Scientist: The target is endoribonuclease YbeY from an Actinomycetes bacterium: MSIEVTNSSGRLVPSNEVNSLLTFAMGQLELNPECDLSVGFIDDDYMTELHIKWMDEPGSTDVLSFPMDMPENVGDAVTLGDIMISPDFAAEQAKVAGHSIEHEIYILATHGLLHIIGYDHADPAEERVMFALQEDLVKKWKQSQ

The starting minibinder is: DRDEYRRFMNSPELRRKFREPMRAFFLALRAAMRSGLVSEESTRAITRRLVEALRERADREDLLILRGYFKHYGLNAVARAIEEALAQ

Predicted structure:
Amino acid sequence: MSIEVTNSSGRLVPSNEVNSLLTFAMGQLELNPECDLSVGFIDDDYMTELHIKWMDEPGSTDVLSFPMDMPENVGDAVTLGDIMISPDFAAEQAKVAGHSIEHEIYILATHGLLHIIGYDHADPAEERVMFALQEDLVKKWKQSQ
Amino acid sequence: DRDEYRRFMNSPELRRKFREPMRAFFLALRAAMRSGLVSEESTRAITRRLVEALRERADREDLLILRGYFKHYGLNAVARAIEEALAQ
Repeated sequence: MSIEVTNSSGRLVPSNEVNSLLTFAMGQLELNPECDLSVGFIDDDYMTELHIKWMDEPGSTDVLSFPMDMPENVGDAVTLGDIMISPDFAAEQAKVAGHSIEHEIYILATHGLLHIIGYDHADPAEERVMFALQEDLVKKWKQSQ
Repeated sequence: DRDEYRRFMNSPELRRKFREPMRAFFLALRAAMRSGLVSEESTRAITRRLVEALRERADREDLLILRGYFKHYGLNAVARAIEEALAQ
């Protein structure tokens, strides 16, 4: 099992689609399909606790990434890390952005994967590249379904 | 910060040097997250074990690089603990 998706958020989430999307994205990024990745959907209260305790930041957020290992050689199968997503937070962002909660969740899951493998968004130019790649991966995945 | 993060990610030697303590930390963090309970005591204990293991292997430059690595992922509690170790 390459990608594990769990849900303790109290919301219905597109777990199978997220698994499919991230499997697709790993292939596009030339990562070994046997790499392990975990996605946890959690409620806003628990996200707030993680954000405070580990990040020293108040309040909830949409996605947190917890890396573990990176391939040394092409084809290495490693545990990439964990992605935690708040569907409640995603629902509010989707409303503001004018798209579905499912689409927002797809973007956040892809963002988490890219962040784990080293993409950065602190600099506006890097942010633009990363966000363009996120949109492209989700779009191509949708077209392949 | 960004320079330190990239130095870690672009160095297979540094990644191998710290692989075991880093894996142990993230597995403990994952276990804590999956329990549904995050306490100040457990967070501090997990972080302390990591910093102790890092100090067994790391010189000062290594610790600066690792602090930047954890800051990159927003793990500021860990970065702070490394900073405290640097001050000793």

Colleague: None of these binders has been made or tested; all structures and binding effects are predictions.

Scientist: How does binding respond to serine in place of the binder's Ala32, aspartate in place of Glu40 and valine in place of Thr43?

Colleague: Improvement, as predicted. Asp40 forms a salt bridge with target Lys53, which glutamate only grazes. Val43 keeps threonine's contact with target Trp54 and adds Lys53, plausibly suiting their nonpolar surfaces. Position 32 stays peripheral. No replacement earns sole credit, and all enter the running best.

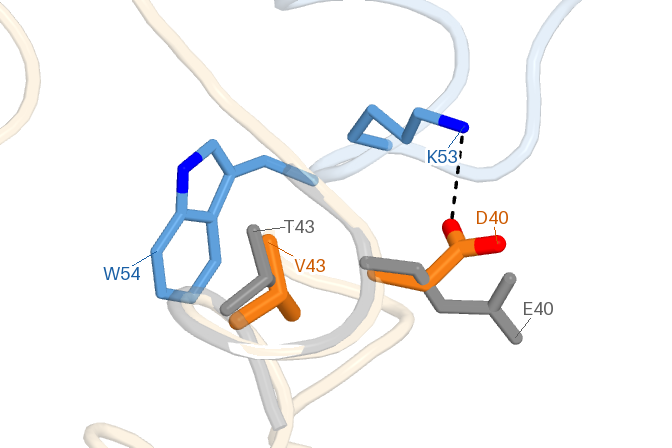
Valine in place of Thr43 and aspartate in place of Glu40 near target Lys53 and Trp54, with old side chains gray, new ones orange and target residues blue. Here and below, any dashes link polar atoms that lie close in one sampled model; a bond that most other predictions lack is treated as absent in the text.

Scientist: Would tryptophan in place of Tyr73 and lysine in place of Arg80 mature affinity?

Colleague: No, predicted affinity stays flat, so the running best stands. Trp73 loses tyrosine's hydrogen bonds to the target backbone at His115 and Ile116 but reaches Ser65 and Phe66, perhaps compensating. Lys80 preserves the salt bridge to target Asp56.

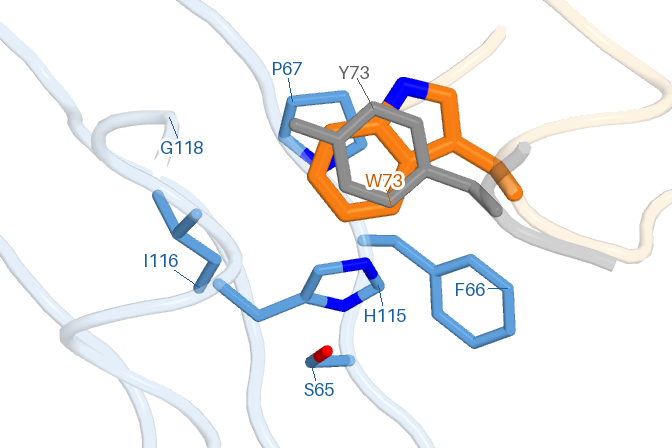
Tryptophan in place of Tyr73, near target Phe66, Pro67, His115 and Ile116.

Scientist: Would a variant with glutamine in place of Leu29 and phenylalanine in place of His72 outcompete the running best?

Colleague: Yes, it is predicted to. Phe72 keeps histidine's contacts with target His115 and Asp120 and adds Gly118, so the larger, nonpolar ring may fit better. Gln29, like leucine, lies against target Trp54 and Phe66. Binder Arg15 also gains bonds to target Asp69 and Met70. Both replacements carry forward, their contributions unseparated.

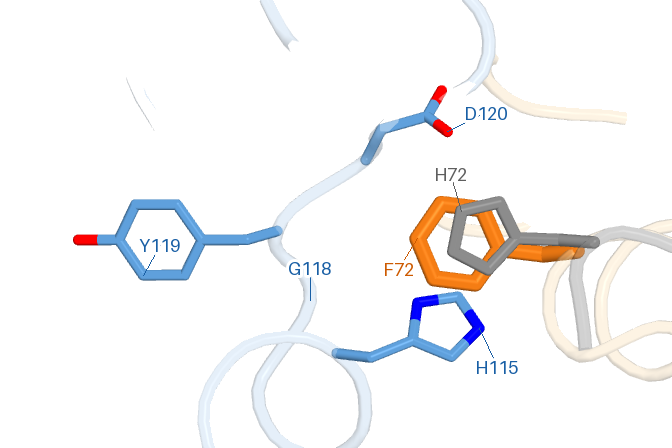
Phenylalanine in place of His72, near target His115, Gly118 and Asp120.

Scientist: Are glutamine in place of Pro12, lysine in place of Leu37 and tryptophan in place of Val43 favourable?

Colleague: No, they are predicted to be unfavourable. Positions 12 and 37 contribute little contact either way. Trp43 adds a hydrogen bond to target Lys53's backbone, but binder Arg16 loses its salt bridge to target Glu72. The bulky ring may shift the binder's seating.

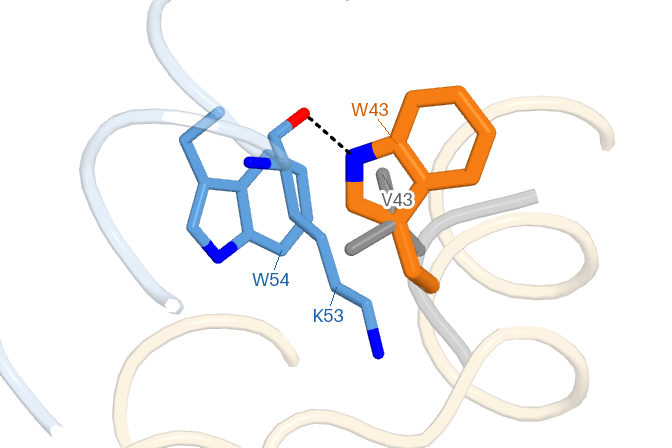
Tryptophan in place of Val43, near target Lys53 and Trp54.

Scientist: Do serine in place of Phe25 and glutamine in place of Val43 make the binder stick better?

Colleague: No, predicted binding is far worse. Ser25 loses phenylalanine's contact with target Trp54, while Gln43 keeps valine's neighbours but is polar. Together they probably strip hydrophobic cover from that tryptophan.

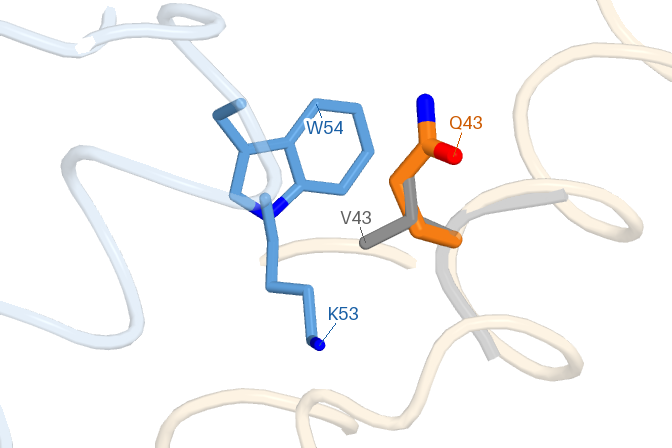
Glutamine in place of Val43, near target Lys53 and Trp54.

Scientist: What verdict describes tyrosine in place of Ser39, lysine in place of Tyr73 and histidine in place of Arg80?

Colleague: Decline, in predicted binding. Lys73 bonds to target His115's backbone but gives up the ring's packing against His115 and Ile116. His80, usually uncharged, touches target Asp56 without arginine's salt bridge. Either loss could matter; position 39 remains marginal.

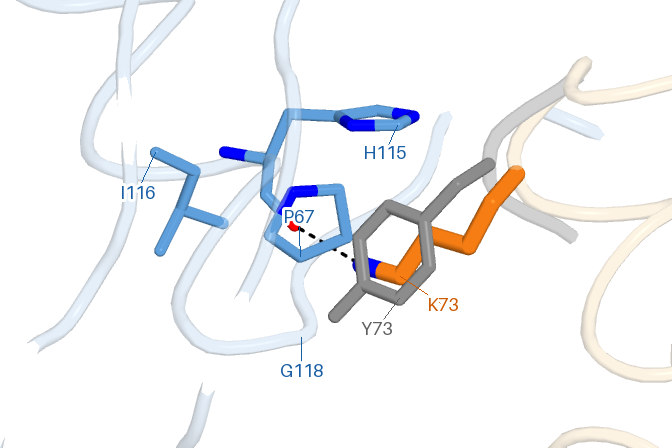
Lysine in place of Tyr73, near target Pro67, His115 and Ile116.

Scientist: Would leucine in place of Tyr5, tyrosine in place of Arg15 and tryptophan in place of Met22 count as affinity-maturing?

Colleague: No, they erode predicted affinity. Leu5 still meets target Gly118, and Trp22 gains a hydrogen bond to target Met68's backbone. Neutral Tyr15, however, forfeits the salt bridge to target Asp69 and the bond to Met70's backbone, possibly outweighing that gain.

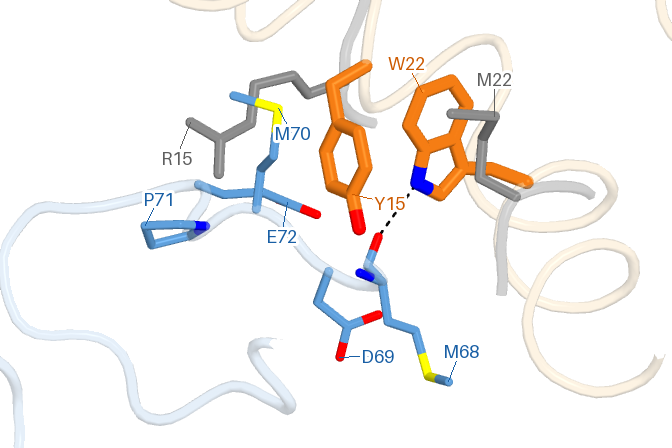
Tyrosine in place of Arg15 and tryptophan in place of Met22, near target Met68, Asp69 and Met70.

Scientist: With valine in place of Arg23, tryptophan in place of Tyr73 and isoleucine in place of Val78, would the variant beat the running best?

Colleague: No, it is expected to lose. Val23 and Ile78 retain contact with target Met68 and Trp54, respectively. Trp73 drops the hydrogen bond to target Ile116, and binder Phe72 leaves target His115. Trp73 also appears in an evenly matched variant, so it cannot simply take the blame.

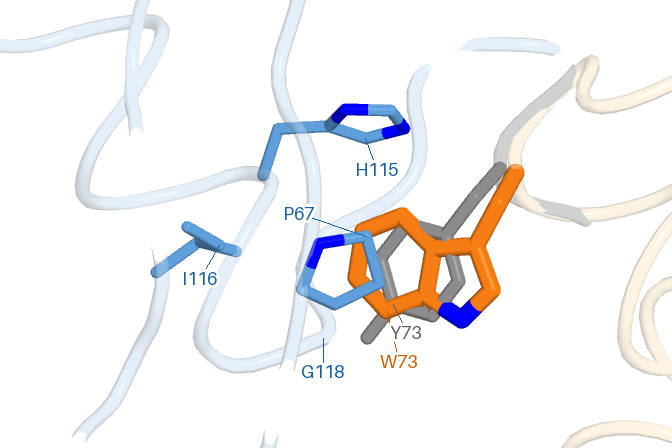
Tryptophan in place of Tyr73, near target Pro67, His115 and Ile116.

Scientist: Do tyrosine in place of Phe72 and phenylalanine in place of Leu75 favour binding?

Colleague: No, the prediction is unfavourable. Phe75 keeps leucine's contacts and adds target Pro67, but Tyr72 loses target His115 and Gly118, retaining only Asp120. The added hydroxyl or the extra bulk nearby may displace the ring.

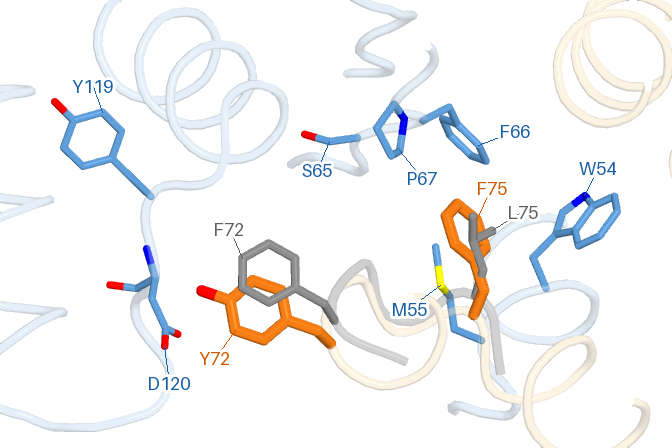
Tyrosine in place of Phe72 and phenylalanine in place of Leu75, near target Trp54, Phe66, Pro67 and Asp120.

Scientist: Does the binder hold tighter with leucine in place of Val43 and aspartate in place of Leu75?

Colleague: No, modelled binding weakens. Leu43 keeps valine's partners, but Asp75 largely abandons the target's Trp54, Met55 and Phe66, where leucine nestles. A carboxylate is costly to bury and probably ill suited to this hydrophobic patch.

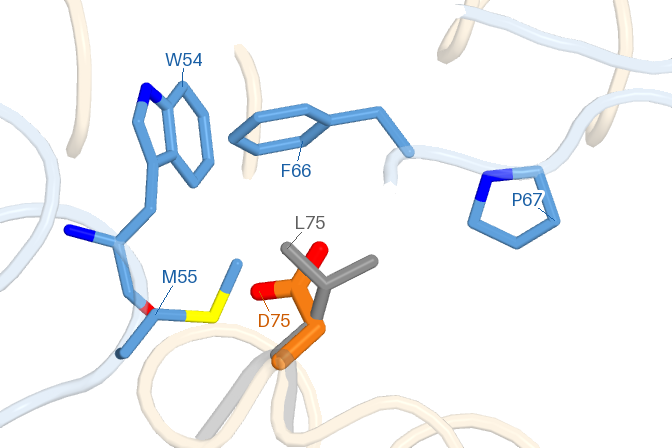
Aspartate in place of Leu75, near target Trp54, Met55 and Phe66.

Scientist: What follows from leucine in place of Tyr5, isoleucine in place of Phe25 and tyrosine in place of Phe26?

Colleague: Decline, the predictions say. Leu5 only skims target Gly118, and Ile25 loses target Trp54. Tyr26 leaves target Pro67 and hydrogen-bonds to Asp82, while binder Arg30 loses its salt bridge to that aspartate, perhaps a poor trade.

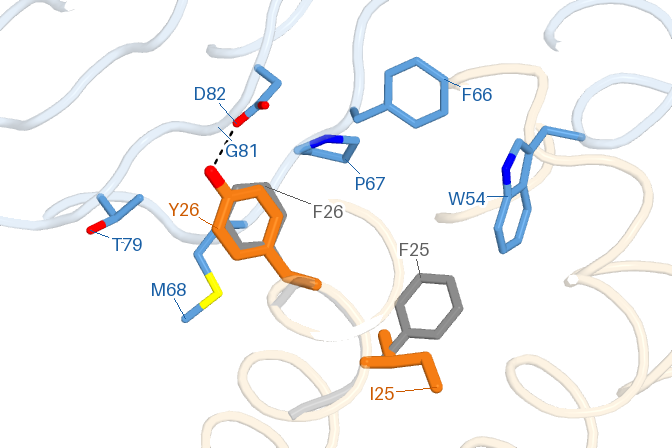
Isoleucine in place of Phe25 and tyrosine in place of Phe26, near target Trp54, Pro67 and Asp82.

Scientist: Does affinity mature with leucine in place of Met9 and methionine in place of Leu37?

Colleague: No, computed affinity stays level, and neither is kept. Leu9 loosens the contact with target Met70, and position 37 still just brushes target Tyr46, suggesting both sites are peripheral.

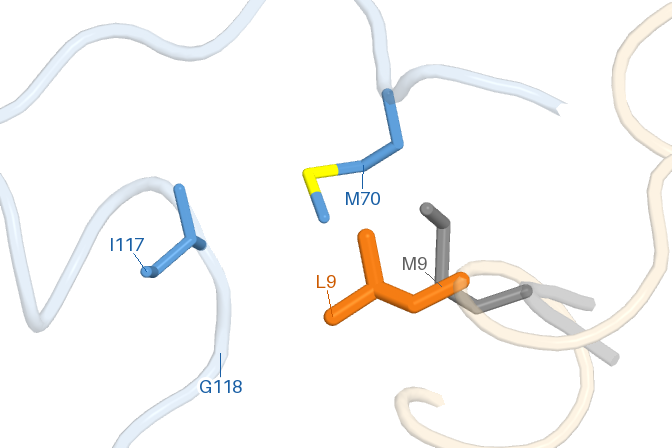
Leucine in place of Met9, near target Met70 and Gly118.

Scientist: Would glutamine in place of Arg23, tryptophan in place of Phe26 and arginine in place of Gly74 let a variant outcompete the running best?

Colleague: Plausibly not; they are predicted to be evenly matched, so the running best stays. Gln23 releases target Met68. Trp26 holds it but trades phenylalanine's other contacts for target Asp69, and Arg74 makes only glancing contacts. Why the losses cost so little is unclear.

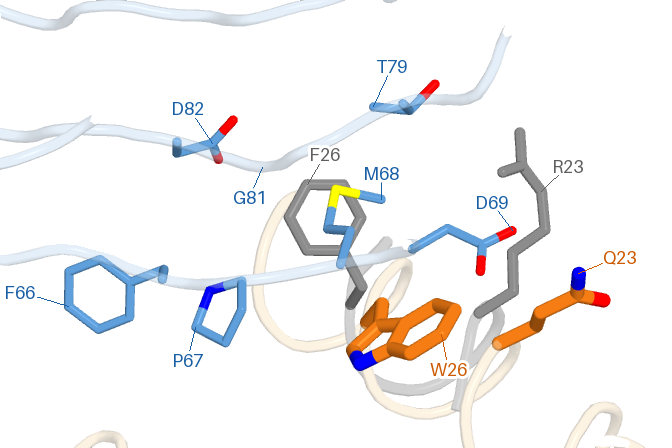
Glutamine in place of Arg23 and tryptophan in place of Phe26, near target Met68, Asp69 and Asp82.

Scientist: Is it favourable to put tyrosine in place of Met33, proline in place of Asp40 and isoleucine in place of Tyr73?

Colleague: No, strongly unfavourable, as modelled. Tyr33 gains a hydrogen bond to target Asp82 but loses Phe66. Pro40 cannot form the salt bridge to target Lys53. Ile73 keeps target Pro67 but loses His115 and Ile116. Disturbing several patches together may explain the large drop.

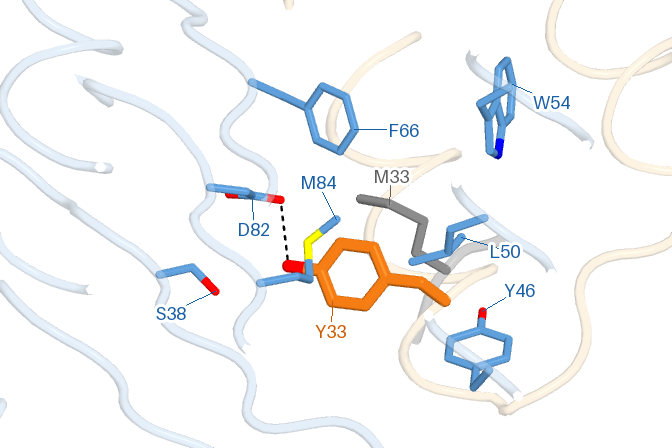
Tyrosine in place of Met33, near target Tyr46, Phe66 and Asp82.

Scientist: Does binding improve with methionine in place of Arg16, tryptophan in place of Gln29 and tyrosine in place of Arg30?

Colleague: No, it is predicted to be far worse. The variant cannot be reliably placed on the target, so its contacts are unknown. Removing the charges that pair with target Glu72 and Asp82 may hurt, as may crowding target Trp54 and Phe66, where binder Gln29 sits.

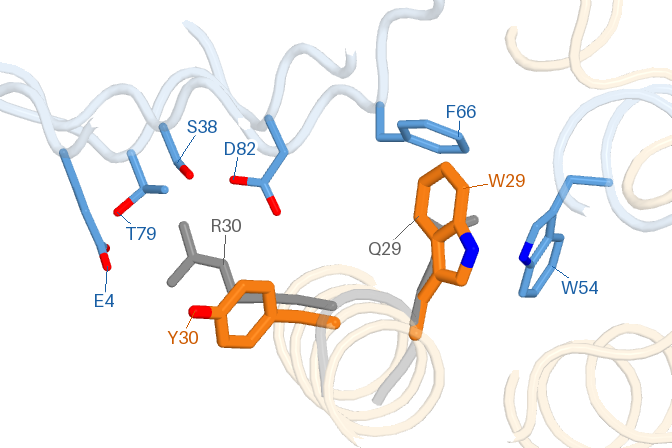
Tryptophan in place of Gln29 and tyrosine in place of Arg30, laid onto the earlier design's pose near target Trp54, Phe66 and Asp82.

Scientist: Give a verdict on asparagine in place of Val38, tyrosine in place of Phe72 and isoleucine in place of Asn76.

Colleague: Decline, by prediction. In a binder loop, Asn38 exchanges most of valine's packing for hydrogen bonds to target Tyr46 and Trp54. Tyr72 bonds to target Gly118's backbone but again loses His115. Ile76 keeps the main-chain bond to target Trp54 but loses asparagine's bond to Met55. The new polar contacts apparently fail to compensate.

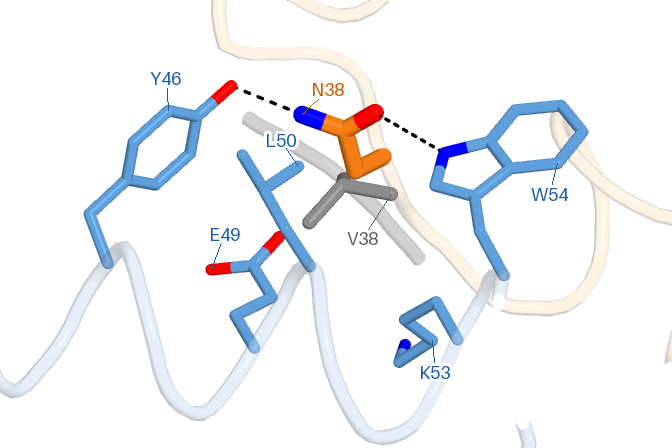
Asparagine in place of Val38, near target Tyr46, Glu49 and Trp54.

Scientist: Would tyrosine in place of Arg2, isoleucine in place of Met33 and isoleucine in place of Val38 mature affinity?

Colleague: No, expected affinity is about the same, and none is kept. Both isoleucines preserve their predecessors' contacts, consistent with similar hydrophobic chemistry. Tyr2 loses the salt bridges to target Asp120 and Glu126, possibly offset by gains elsewhere.

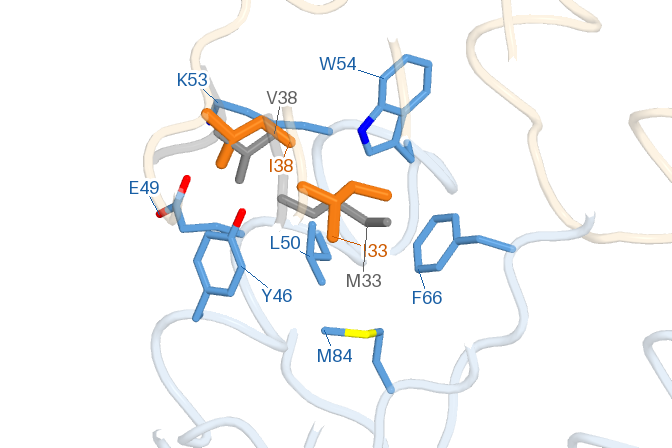
Isoleucine in place of Met33 and of Val38, near target Tyr46, Leu50 and Phe66.

Scientist: Which design is best overall?

Colleague: The third variant, predicted to bind better than the start, with a confidently modelled interface. It carries Gln29, Ser32, Asp40, Val43 and Phe72: DRDEYRRFMNSPELRRKFREPMRAFFLAQRASMRSGLVSDESVRAITRRLVEALRERADREDLLILRGYFKFYGLNAVARAIEEALAQ

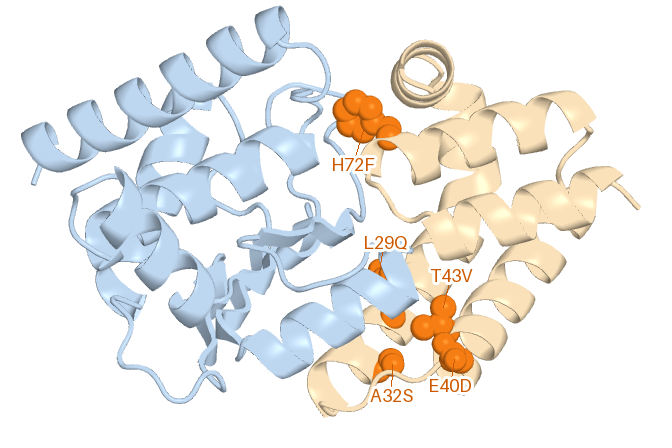
The final complex, with the target pale blue, the binder pale orange and side chains that differ from the start as orange spheres.

Scientist: What does this target want from a binder?

Colleague: The replacements come in groups, so individual preferences are inferred. The predictions favour hydrophobic cover around target Trp54 and Phe66, from binder Phe25, Val43 and Leu75, with methionine or isoleucine at 33 and valine or isoleucine at 38 nearby. Beside target His115 and Ile116, they favour binder Phe72 and Tyr73, combining ring packing with a hydrogen bond to the target backbone. They also favour complementary charges: binder Asp40 against target Lys53, and binder arginines 15, 16, 30 and 80 against target Asp69, Glu72, Asp82 and Asp56.

On the binder, the predictions argue against shrinking position 25, enlarging 43, adding a hydroxyl at 72, removing the ring at 73 or putting aspartate at 75. An extra hydrogen bond seldom appears to repay lost packing or a lost salt bridge.